# Side-chain swaps in a minibinder against a DUF427 protein

The target is a DUF427 domain-containing protein from Hyphomicrobiales.

Target sequence: MNAFAKIEVPPVEGAIRNPGNPHHFMVLKPVKGTVSIFRGEDLLARTTNALRLIEIGKTVYDPTLYIPAKDVVISLEEIDKNSQCPLKGQASYYEYEGEEIAWSYTEPYDFADGLKDHFSFWASKVWIEEGE

Starting binder sequence: GREEMEREVEELMARLKRLLAEIEAAEPNVPASLVSETLRVMNRLIYLLSKLGGPEHEALKERVLAINKEVGERYDNGPHREQ

Computed backbone of the complex, before any changes:
Amino acid sequence: MNAFAKIEVPPVEGAIRNPGNPHHFMVLKPVKGTVSIFRGEDLLARTTNALRLIEIGKTVYDPTLYIPAKDVVISLEEIDKNSQCPLKGQASYYEYEGEEIAWSYTEPYDFADGLKDHFSFWASKVWIEEGE
Amino acid sequence: GREEMEREVEELMARLKRLLAEIEAAEPNVPASLVSETLRVMNRLIYLLSKLGGPEHEALKERVLAINKEVGERYDNGPHREQ
């Protein structure tokens, strides 16, 4: 049983909800300014079109950045790993220089289509700079 | 500048020591925000030490990388959030 099952689902503008649990939802917000992603001093991505994913479920999850695929400046190679999220869809995983570093929802649900053609990077493996 | 980066490294190393102590004290129920802050500090350090270069900064970077790998493997869940 979901801890939020007995609470009315509040109206949240832009909410994209898990149809199996409407208390589990996300909002995708455009990031103002430039996002740059580094591994060591290697630039991996730079964009003015990042999305910030804010997700609520059993807790308020730390926001994640999603980077348009066209703004990734290195080659990411798909690895034999997938996962499923009831809110977002099916994710594929990617490596850079032999290290798993990123994922992408390559088969997002239709209501989560805003995630299509975006990558997110493992927080432990990159430095993220948000500027102007 | 280079001097500003070195000051920042010094400050972040002190902060990292404190954050790692907080993680140890919070185990087994480490807050996600504490993990995220610790990872951000370590990755900023790795970035700065890479730009500074030289044998002393490379040695320190290797120490931070080892800690970062251990913390990341234990606590960075990536996209795996809901159960």
């Amino acid at each position: 049983m979901n801890a939020f099952a007995k609470i009315e689902v509040p109206p949240v503008e832009g909410a994209i909800r898990n149809p199996g649990n409407p208390h589990h939802f996300m909002v995708l917000k455009p990031v103002k300014g430039t996002v740059s992603i580094f591994r060591g001093e290697d630039l991996l991505a730079r964009t003015t079109n990042a999305l910030r994913l804010i997700e609520i479920g059993k807790t308020v999850y730390d926001p994640t950045l999603y980077i348009p695929a066209k703004d990734v400046v290195i080659s990411l190679e798909e690895i034999d790993k997938n996962s499923q999220c009831p809110l977002k869809g099916q994710a594929s995983y990617y490596e850079y220089e032999g290290e798993e570093i990123a994922w992408s929802y390559t088969e997002p649900y239709d209501f989560a289509d805003g995630l299509k053609d975006h990558f997110s990077f493992w927080a432990s493996k990159v430095w993220i700079e948000e500027g102007e | 500048g280079r001097e500003e980066m070195e000051r920042e490294v010094e400050e972040l190393m002190a902060r990292l020591k404190r954050l790692l102590a907080e993680i140890e004290a919070a185990e087994p129920n480490v807050p996600a925000s504490l993990v995220s802050e610790t990872l951000r500090v370590m990755n900023r350090l790795i970035y700065l030490l890479s730009k500074l270069g030289g044998p002393e900064h490379e040695a320190l970077k290797e120490r931070v990388l080892a800690i970062n790998k251990e913390v990341g493997e234990r606590y960075d869940n990536g996209p795996h959030r809901e159960q």

Every structure and outcome here is a computed prediction, with no experiment to confirm it.

## The binder's tail loop

Round 1. Would the Ala32Thr/Pro79Leu/Arg81Gln variant bind the target less well than the starting design?

Result: Yes, predicted binding is far weaker, so the start remains the working design. Before the swaps, the binder's Pro79, in the tail loop, rests against target Tyr93, Trp103 and Trp122. Nearby Arg81 forms a salt bridge with target Glu55 and hydrogen bonds to Tyr61, Asp62 and Thr64, while Ala32, in the binder's helix 2, only grazes target Asp62. The variant cannot be placed reliably on the target. Losing the proline ring or the positive charge could explain this, but the swaps cannot be judged separately.

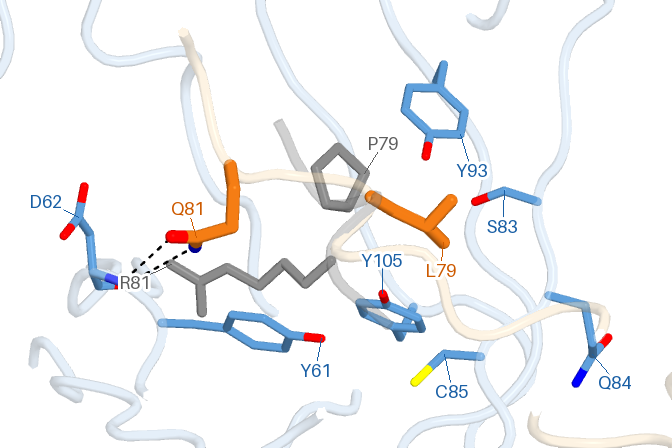
Pro79Leu and Arg81Gln, with old side chains in gray, new ones in orange, and target residues including Tyr61, Asp62 and Tyr93 in blue. Here and below, any dashes link polar atoms that lie close in one sampled model; the text counts only contacts that most of the models share.

Round 2. Would Asn77Pro, in the same loop, hurt the binder's grip on the target?

Result: No, the predicted grip improves, and this variant becomes the working design. Asparagine and proline alike only brush target Trp122, but the neighboring binder residue Asp76 gains packing against target Ala123. Proline restricts backbone motion, so it may hold the loop in a shape that suits the target.

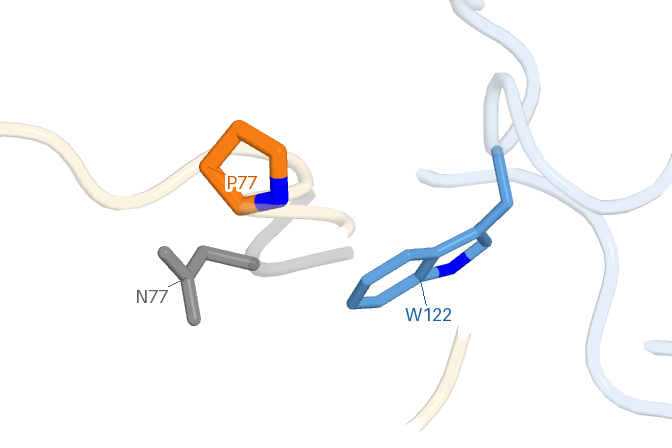
Asn77Pro beside target Trp122.

## Helices 2 and 3

Round 3. Would you keep Ser36Lys, in helix 2, or drop it?

Result: Drop it; predicted binding suffers. The serine hydrogen bonds to target Asp62, whereas the lysine merely skims target Asp62 and Pro63. A positive charge near an aspartate looks attractive, yet no salt bridge appears. Lysine is probably too long to present its charged tip where the hydroxyl sits.

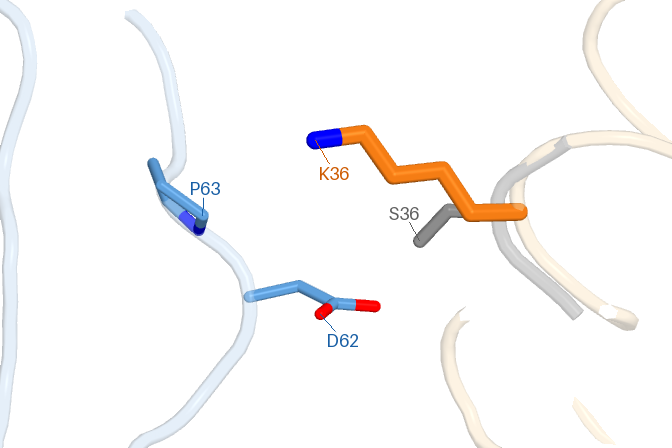
Ser36Lys with target Asp62 and Pro63.

Round 4. Would the Leu65Ala variant, altered in helix 3, bind less well than the working design?

Result: No, it is predicted to bind about as well. Neither side chain makes lasting contact with the target, which may be why trimming this one matters little. The swap is not carried forward from this round.

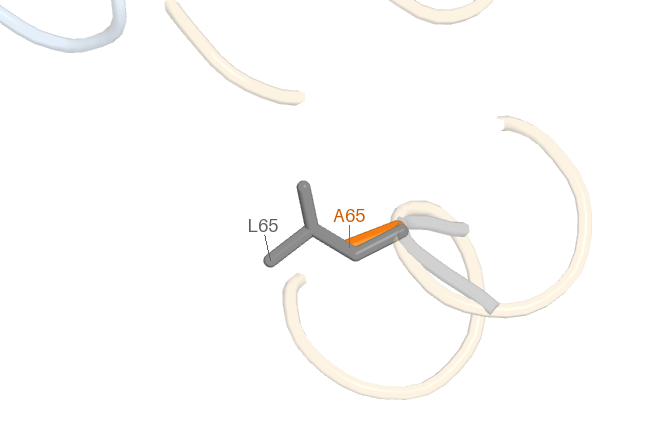
Leu65Ala, with no target residue near enough to draw.

Round 5. Would Arg44Val, in helix 2, loosen the binder's hold?

Result: Yes, modelled binding weakens greatly, and the swap is discarded. Arginine lies against target Trp127, and with valine no dependable bound arrangement emerges. Arginine's long chain and flat, charged end suit an aromatic surface, which the short, branched valine probably cannot cover.

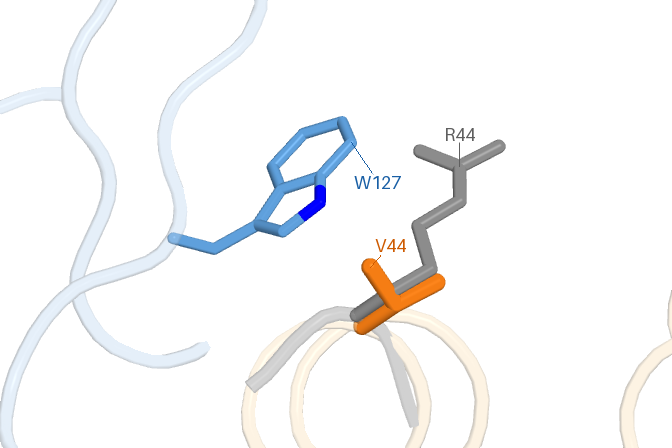
Arg44Val beside target Trp127.

## The tail loop at the aromatic patch

Round 6. Would you keep Pro79Val or drop it?

Result: Drop it; computed binding falls sharply. Proline sits against target Tyr93, Trp103 and Trp122, while the valine variant has no reliable placement. Valine is nonpolar and similar in size, so those qualities alone seem insufficient. The site may depend on proline's ring, which stacks well on aromatic faces and constrains the backbone.

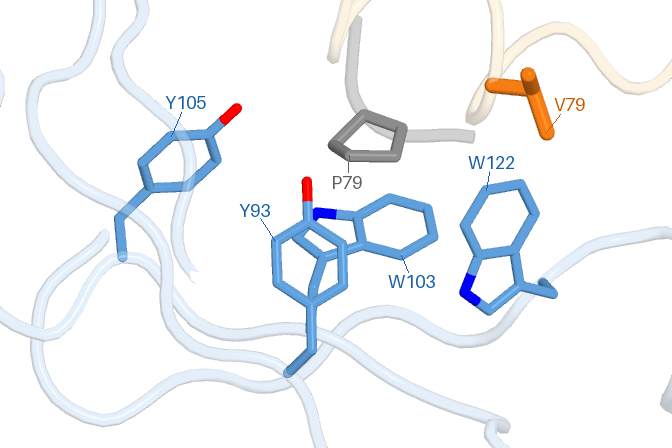
Pro79Val laid onto the earlier design's pose, with target Tyr93, Trp103, Tyr105 and Trp122.

Round 7. Would the Pro79Tyr variant bind less well than the working design?

Result: Yes, far less well in the prediction, so proline stays. An aromatic side chain might seem a natural partner for the target rings that proline touches, but the complex becomes uncertain. Tyrosine may be too bulky and, like valine, it releases the backbone constraint.

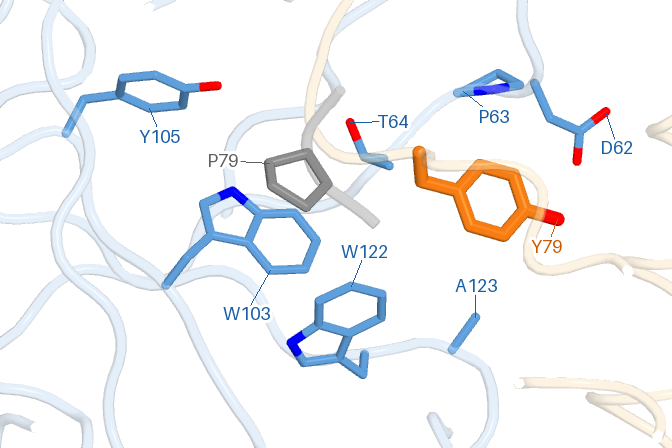
Pro79Tyr overlaid on the earlier design's pose, with target residues including Trp103, Tyr105 and Trp122.

Round 8. Would Gly78Pro hurt the binder's grip?

Result: Yes, it is expected to weaken binding severely and is set aside. Glycine makes only glancing contact with target Trp103 and Trp122, yet the variant finds no convincing way to dock. Between the binder's Pro77 and Pro79, glycine may allow a bend that a third consecutive proline forbids.

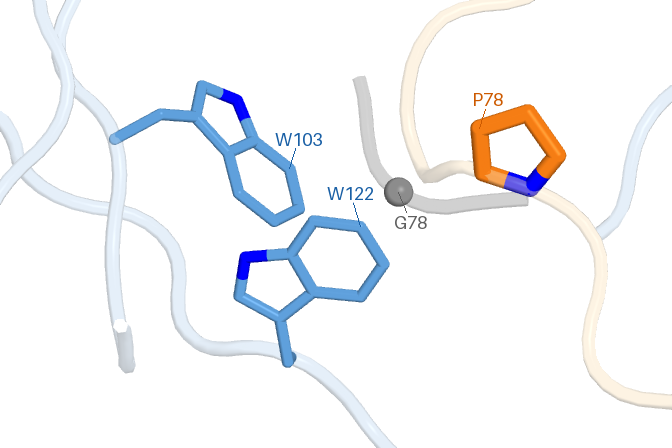
Gly78Pro with target Trp103 and Trp122.

## The helices and the start of the tail

Round 9. Would you keep Arg63Lys/Leu65Ala/Val71Phe, all in helix 3, or drop it?

Result: Keep it; predicted binding improves, and these swaps join Asn77Pro in the working design. None of the three positions touches the target consistently before or after, so contacts do not explain the gain. A change in the binder's own packing is one possibility. Leu65Ala makes little difference alone in round 4, but its part in this combination is unknown.

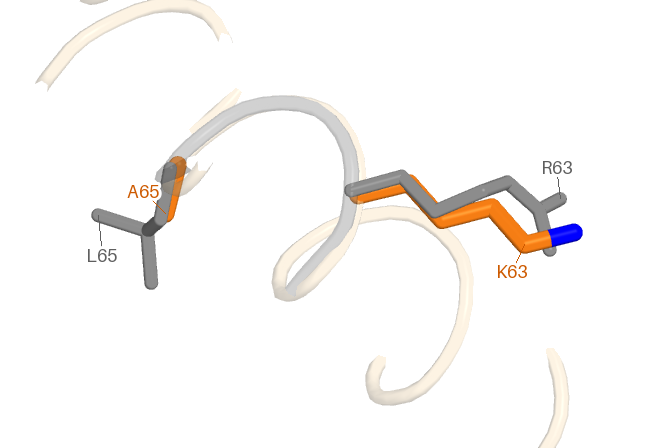
Arg63Lys and Leu65Ala, with no target residue close enough to show.

Round 10. Would the Tyr47Phe/Asn68Ser/Asp76Ser variant bind less well than the working design?

Result: Yes, modelled binding is much poorer, and all three swaps are dropped. In the binder's helix 2, Tyr47 leans on target Phe38 and Trp127, and in helix 3, Asn68 hydrogen bonds to the backbone of target Ser124. The tail's Asp76 bonds to the backbone of target Ala123 and Ser124 and to the Ser124 side chain. The variant yields no trustworthy complex. The serines may be too short to keep those bonds, though no single swap can be blamed.

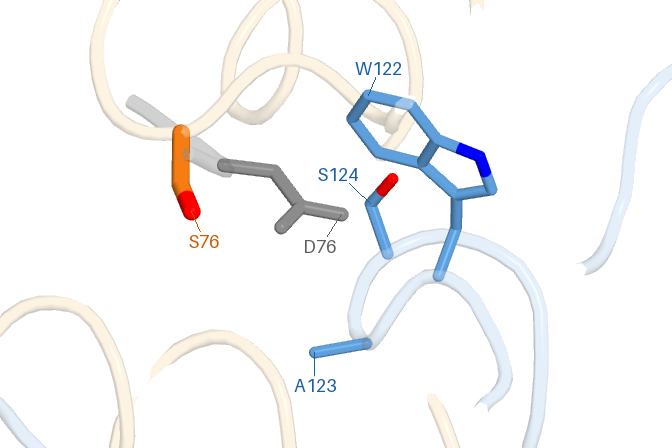
Asp76Ser laid onto the earlier design's pose, with target Trp122, Ala123 and Ser124.

Round 11. Would Ala32Val/Tyr47Phe/Ser50Asp, all in helix 2, weaken the binder's hold?

Result: Yes, the predicted loss is large, and the working design stands. Here the new contacts can be read: Val32 packs against target Asp62, which alanine only grazes, and Phe47 retains tyrosine's contacts with target Phe38 and Trp127. The binder's Ser50 sits against target Gly40 and Glu41, whereas aspartate hydrogen bonds to the Glu41 backbone but brings its negative charge close to that glutamate's. Repulsion is a plausible cause, although Ser50Asp is not tested alone.

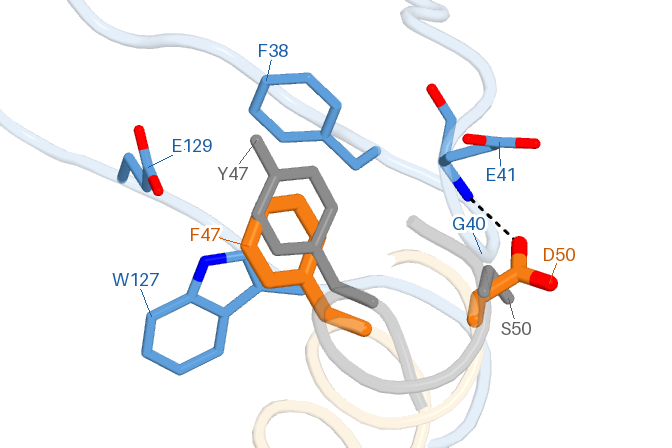
Tyr47Phe and Ser50Asp with target Phe38, Gly40, Glu41, Trp127 and Glu129.

## The tail loop around target Trp122

Round 12. Would you keep Asp76Glu or drop it?

Result: Drop it; binding is predicted to suffer badly. Aspartate fits against target Trp122, Ala123 and Ser124, hydrogen bonding to Ala123 and Ser124, while the glutamate variant cannot be positioned with confidence. The charge is unchanged, so reach seems to matter: an extra methylene may push the carboxylate past its partners.

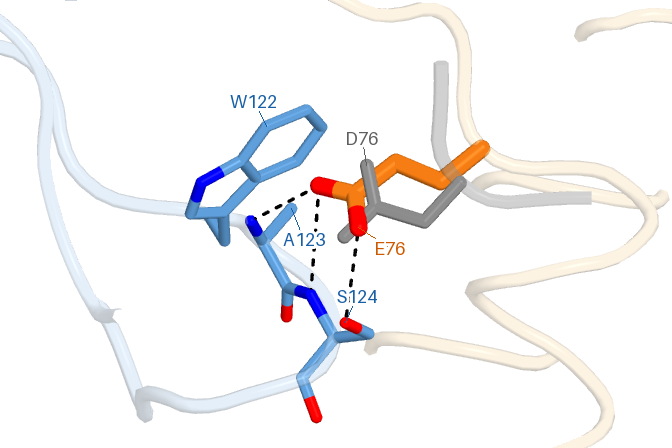
Asp76Glu with target Trp122, Ala123 and Ser124.

Round 13. With the helix 3 swaps now in place, would the Gly78Pro variant bind less well than the working design?

Result: Yes, computed binding is again far weaker, and glycine stays. Its light touch on target Trp103 and Trp122 gives way to an uncertain complex. The same outcome in both backgrounds supports the idea of a local backbone requirement.

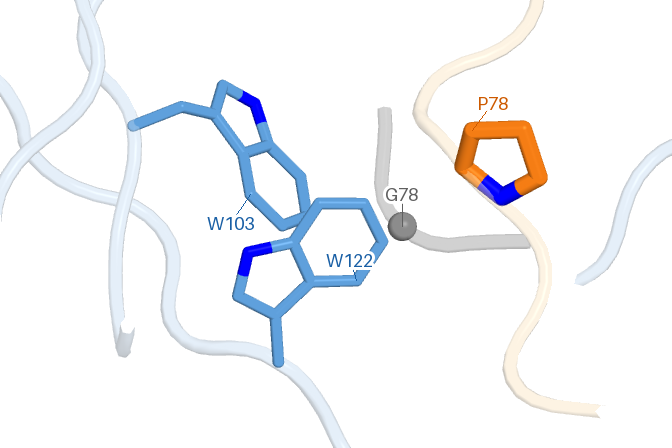
Gly78Pro beside target Trp103 and Trp122.

Round 14. Would Pro79His hurt the binder's grip?

Result: Yes, the modelled grip is much weaker, and the swap is rejected. No reliable arrangement replaces proline's packing with target Tyr93, Trp103 and Trp122. Histidine has a five-membered ring too, but it is polar and does not close onto the backbone. With valine and tyrosine also faring poorly, proline's particular geometry appears to be what counts.

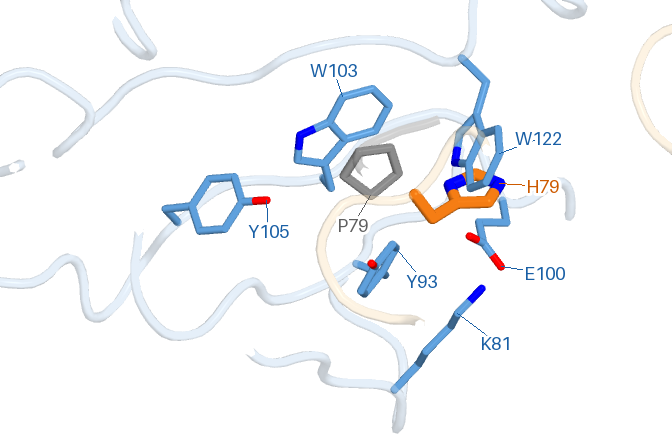
Pro79His superimposed on the earlier design's pose, with target residues including Tyr93, Trp103 and Trp122.

Round 15. Would you keep Asp76Val/Pro79Tyr/Glu82Thr or drop it?

Result: Drop it; predicted binding falls steeply, and no clear docking emerges. Valine's side chain cannot make aspartate's hydrogen bonds to target Ala123 and Ser124. The binder's Glu82 lies against target His24, Gly57, Lys58 and Tyr61, bonding to Tyr61 and the Lys58 backbone, which the shorter threonine may not reach. However, Pro79Tyr alone is already very costly, so this round says little about the other swaps.

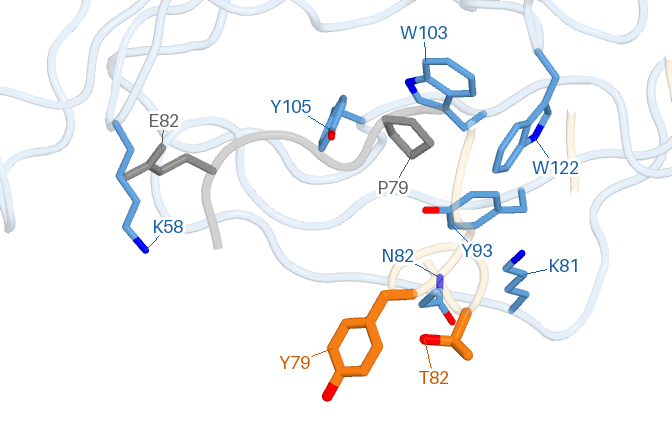
Glu82Thr and Pro79Tyr laid onto the earlier design's pose, with target residues including Lys58, Tyr93, Trp103 and Trp122.

## Helix 2 and the contacts around it

Round 16. Would the Asn43Tyr variant bind less well than the working design?

Result: Yes, it is expected to bind far less well and is not kept. From helix 2, asparagine hydrogen bonds to the backbone of target Ala123, Ser124 and Val126 and nestles against Val126 and Trp127. With tyrosine, the binder has no well-defined place on the target. A compact amide can donate and accept hydrogen bonds at close quarters, an arrangement a large ring is unlikely to reproduce.

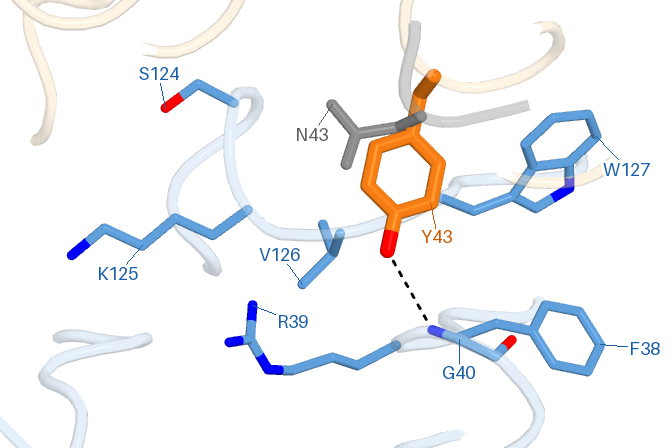
Asn43Tyr with target residues including Phe38, Ser124, Val126 and Trp127.

Round 17. Would Arg40His/Ser50Arg/Arg81Pro loosen the binder's hold?

Result: Yes, computed binding weakens greatly, so the working design is unchanged. In that design, the binder's Arg40 rests on target Trp127, and its Ser50 on target Gly40 and Glu41. The tail's Arg81 now packs against target Glu55 and Tyr61 and hydrogen bonds to Thr64. The variant's contacts are too uncertain to read. Shorter reach at 40, crowding at 50 or a constrained backbone at 81 could each contribute.

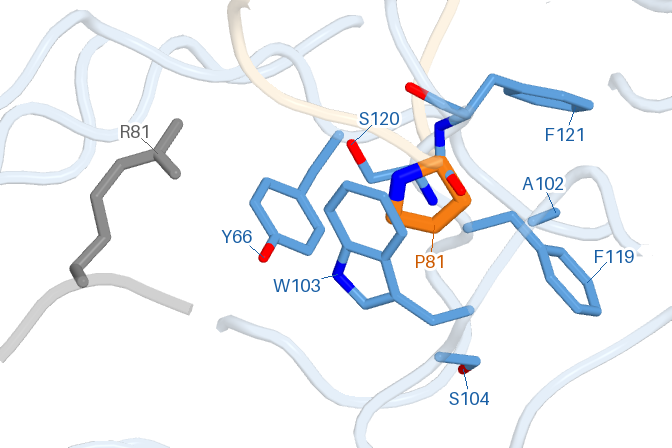
Arg81Pro overlaid on the earlier design's pose, with target residues including Tyr66, Trp103, Phe119 and Phe121.

Round 18. Would you keep Ala32Lys/Asn43Tyr/Gly72Ser or drop it?

Result: Drop it; predicted binding is far worse, with no credible bound structure. The binder's Ala32 only brushes target Asp62, and Gly72, in its helix 3, only brushes target Ser124. Losing asparagine's bonds to the target backbone could suffice, given round 16, so the effects of the other swaps remain unknown.

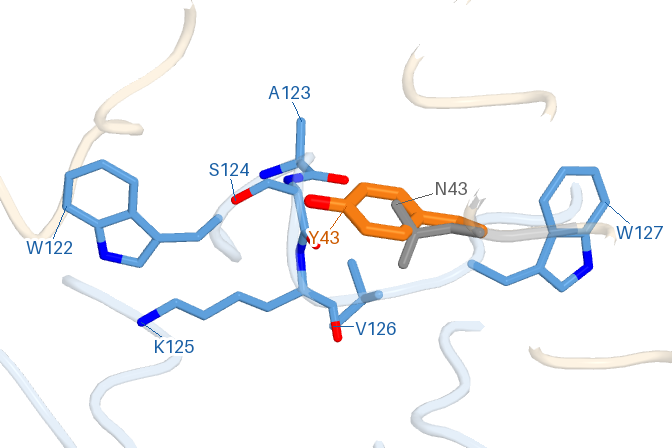
Asn43Tyr laid onto the earlier design's pose, with target residues Trp122 through Trp127.

## The whole interface

The best design overall is the one from round 9, carrying Arg63Lys/Leu65Ala/Val71Phe/Asn77Pro. It is predicted to bind far better than the start, with a confidently modelled interface.

Final binder sequence: GREEMEREVEELMARLKRLLAEIEAAEPNVPASLVSETLRVMNRLIYLLSKLGGPEHEALKEKVAAINKEFGERYDPGPHREQ

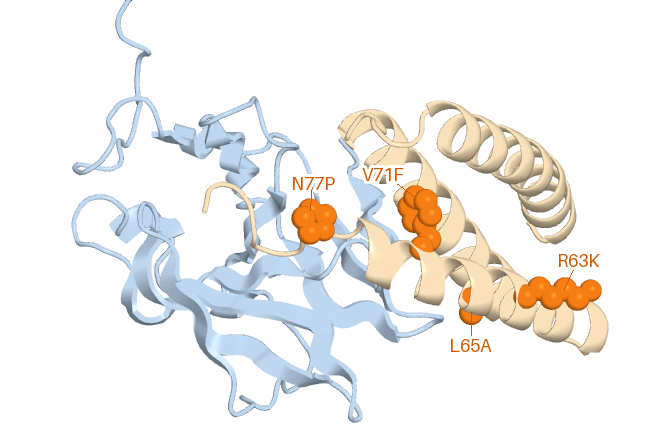
The final complex, with the target in pale blue, the binder in pale orange and side chains that differ from the start as orange spheres.

The predictions favor a binder that meets the target's Trp122 to Trp127 stretch with short polar side chains bonding to its backbone. Single swaps support asparagine at binder position 43 and aspartate at 76, while Asn68 makes a similar contact but is not tested alone. Against the target's aromatic rings, they favor the binder's long Arg44 and compact Pro79, with flexible Gly78 alongside. Opposite target Asp62, they prefer serine's small hydroxyl to lysine at position 36. The binder's Leu39, Arg40, Tyr47, Ser50, Arg81 and Glu82 complete the modelled interface, though their individual worth is unresolved.

The predictions argue against lengthening Asp76, enlarging Asn43, shortening Arg44, replacing Pro79 or putting proline at 78, and more tentatively against a negative charge beside target Glu41. They favor preserving the main contacts and making changes where the binder has little or no contact with the target, as with proline at 77 and the combined swaps in helix 3.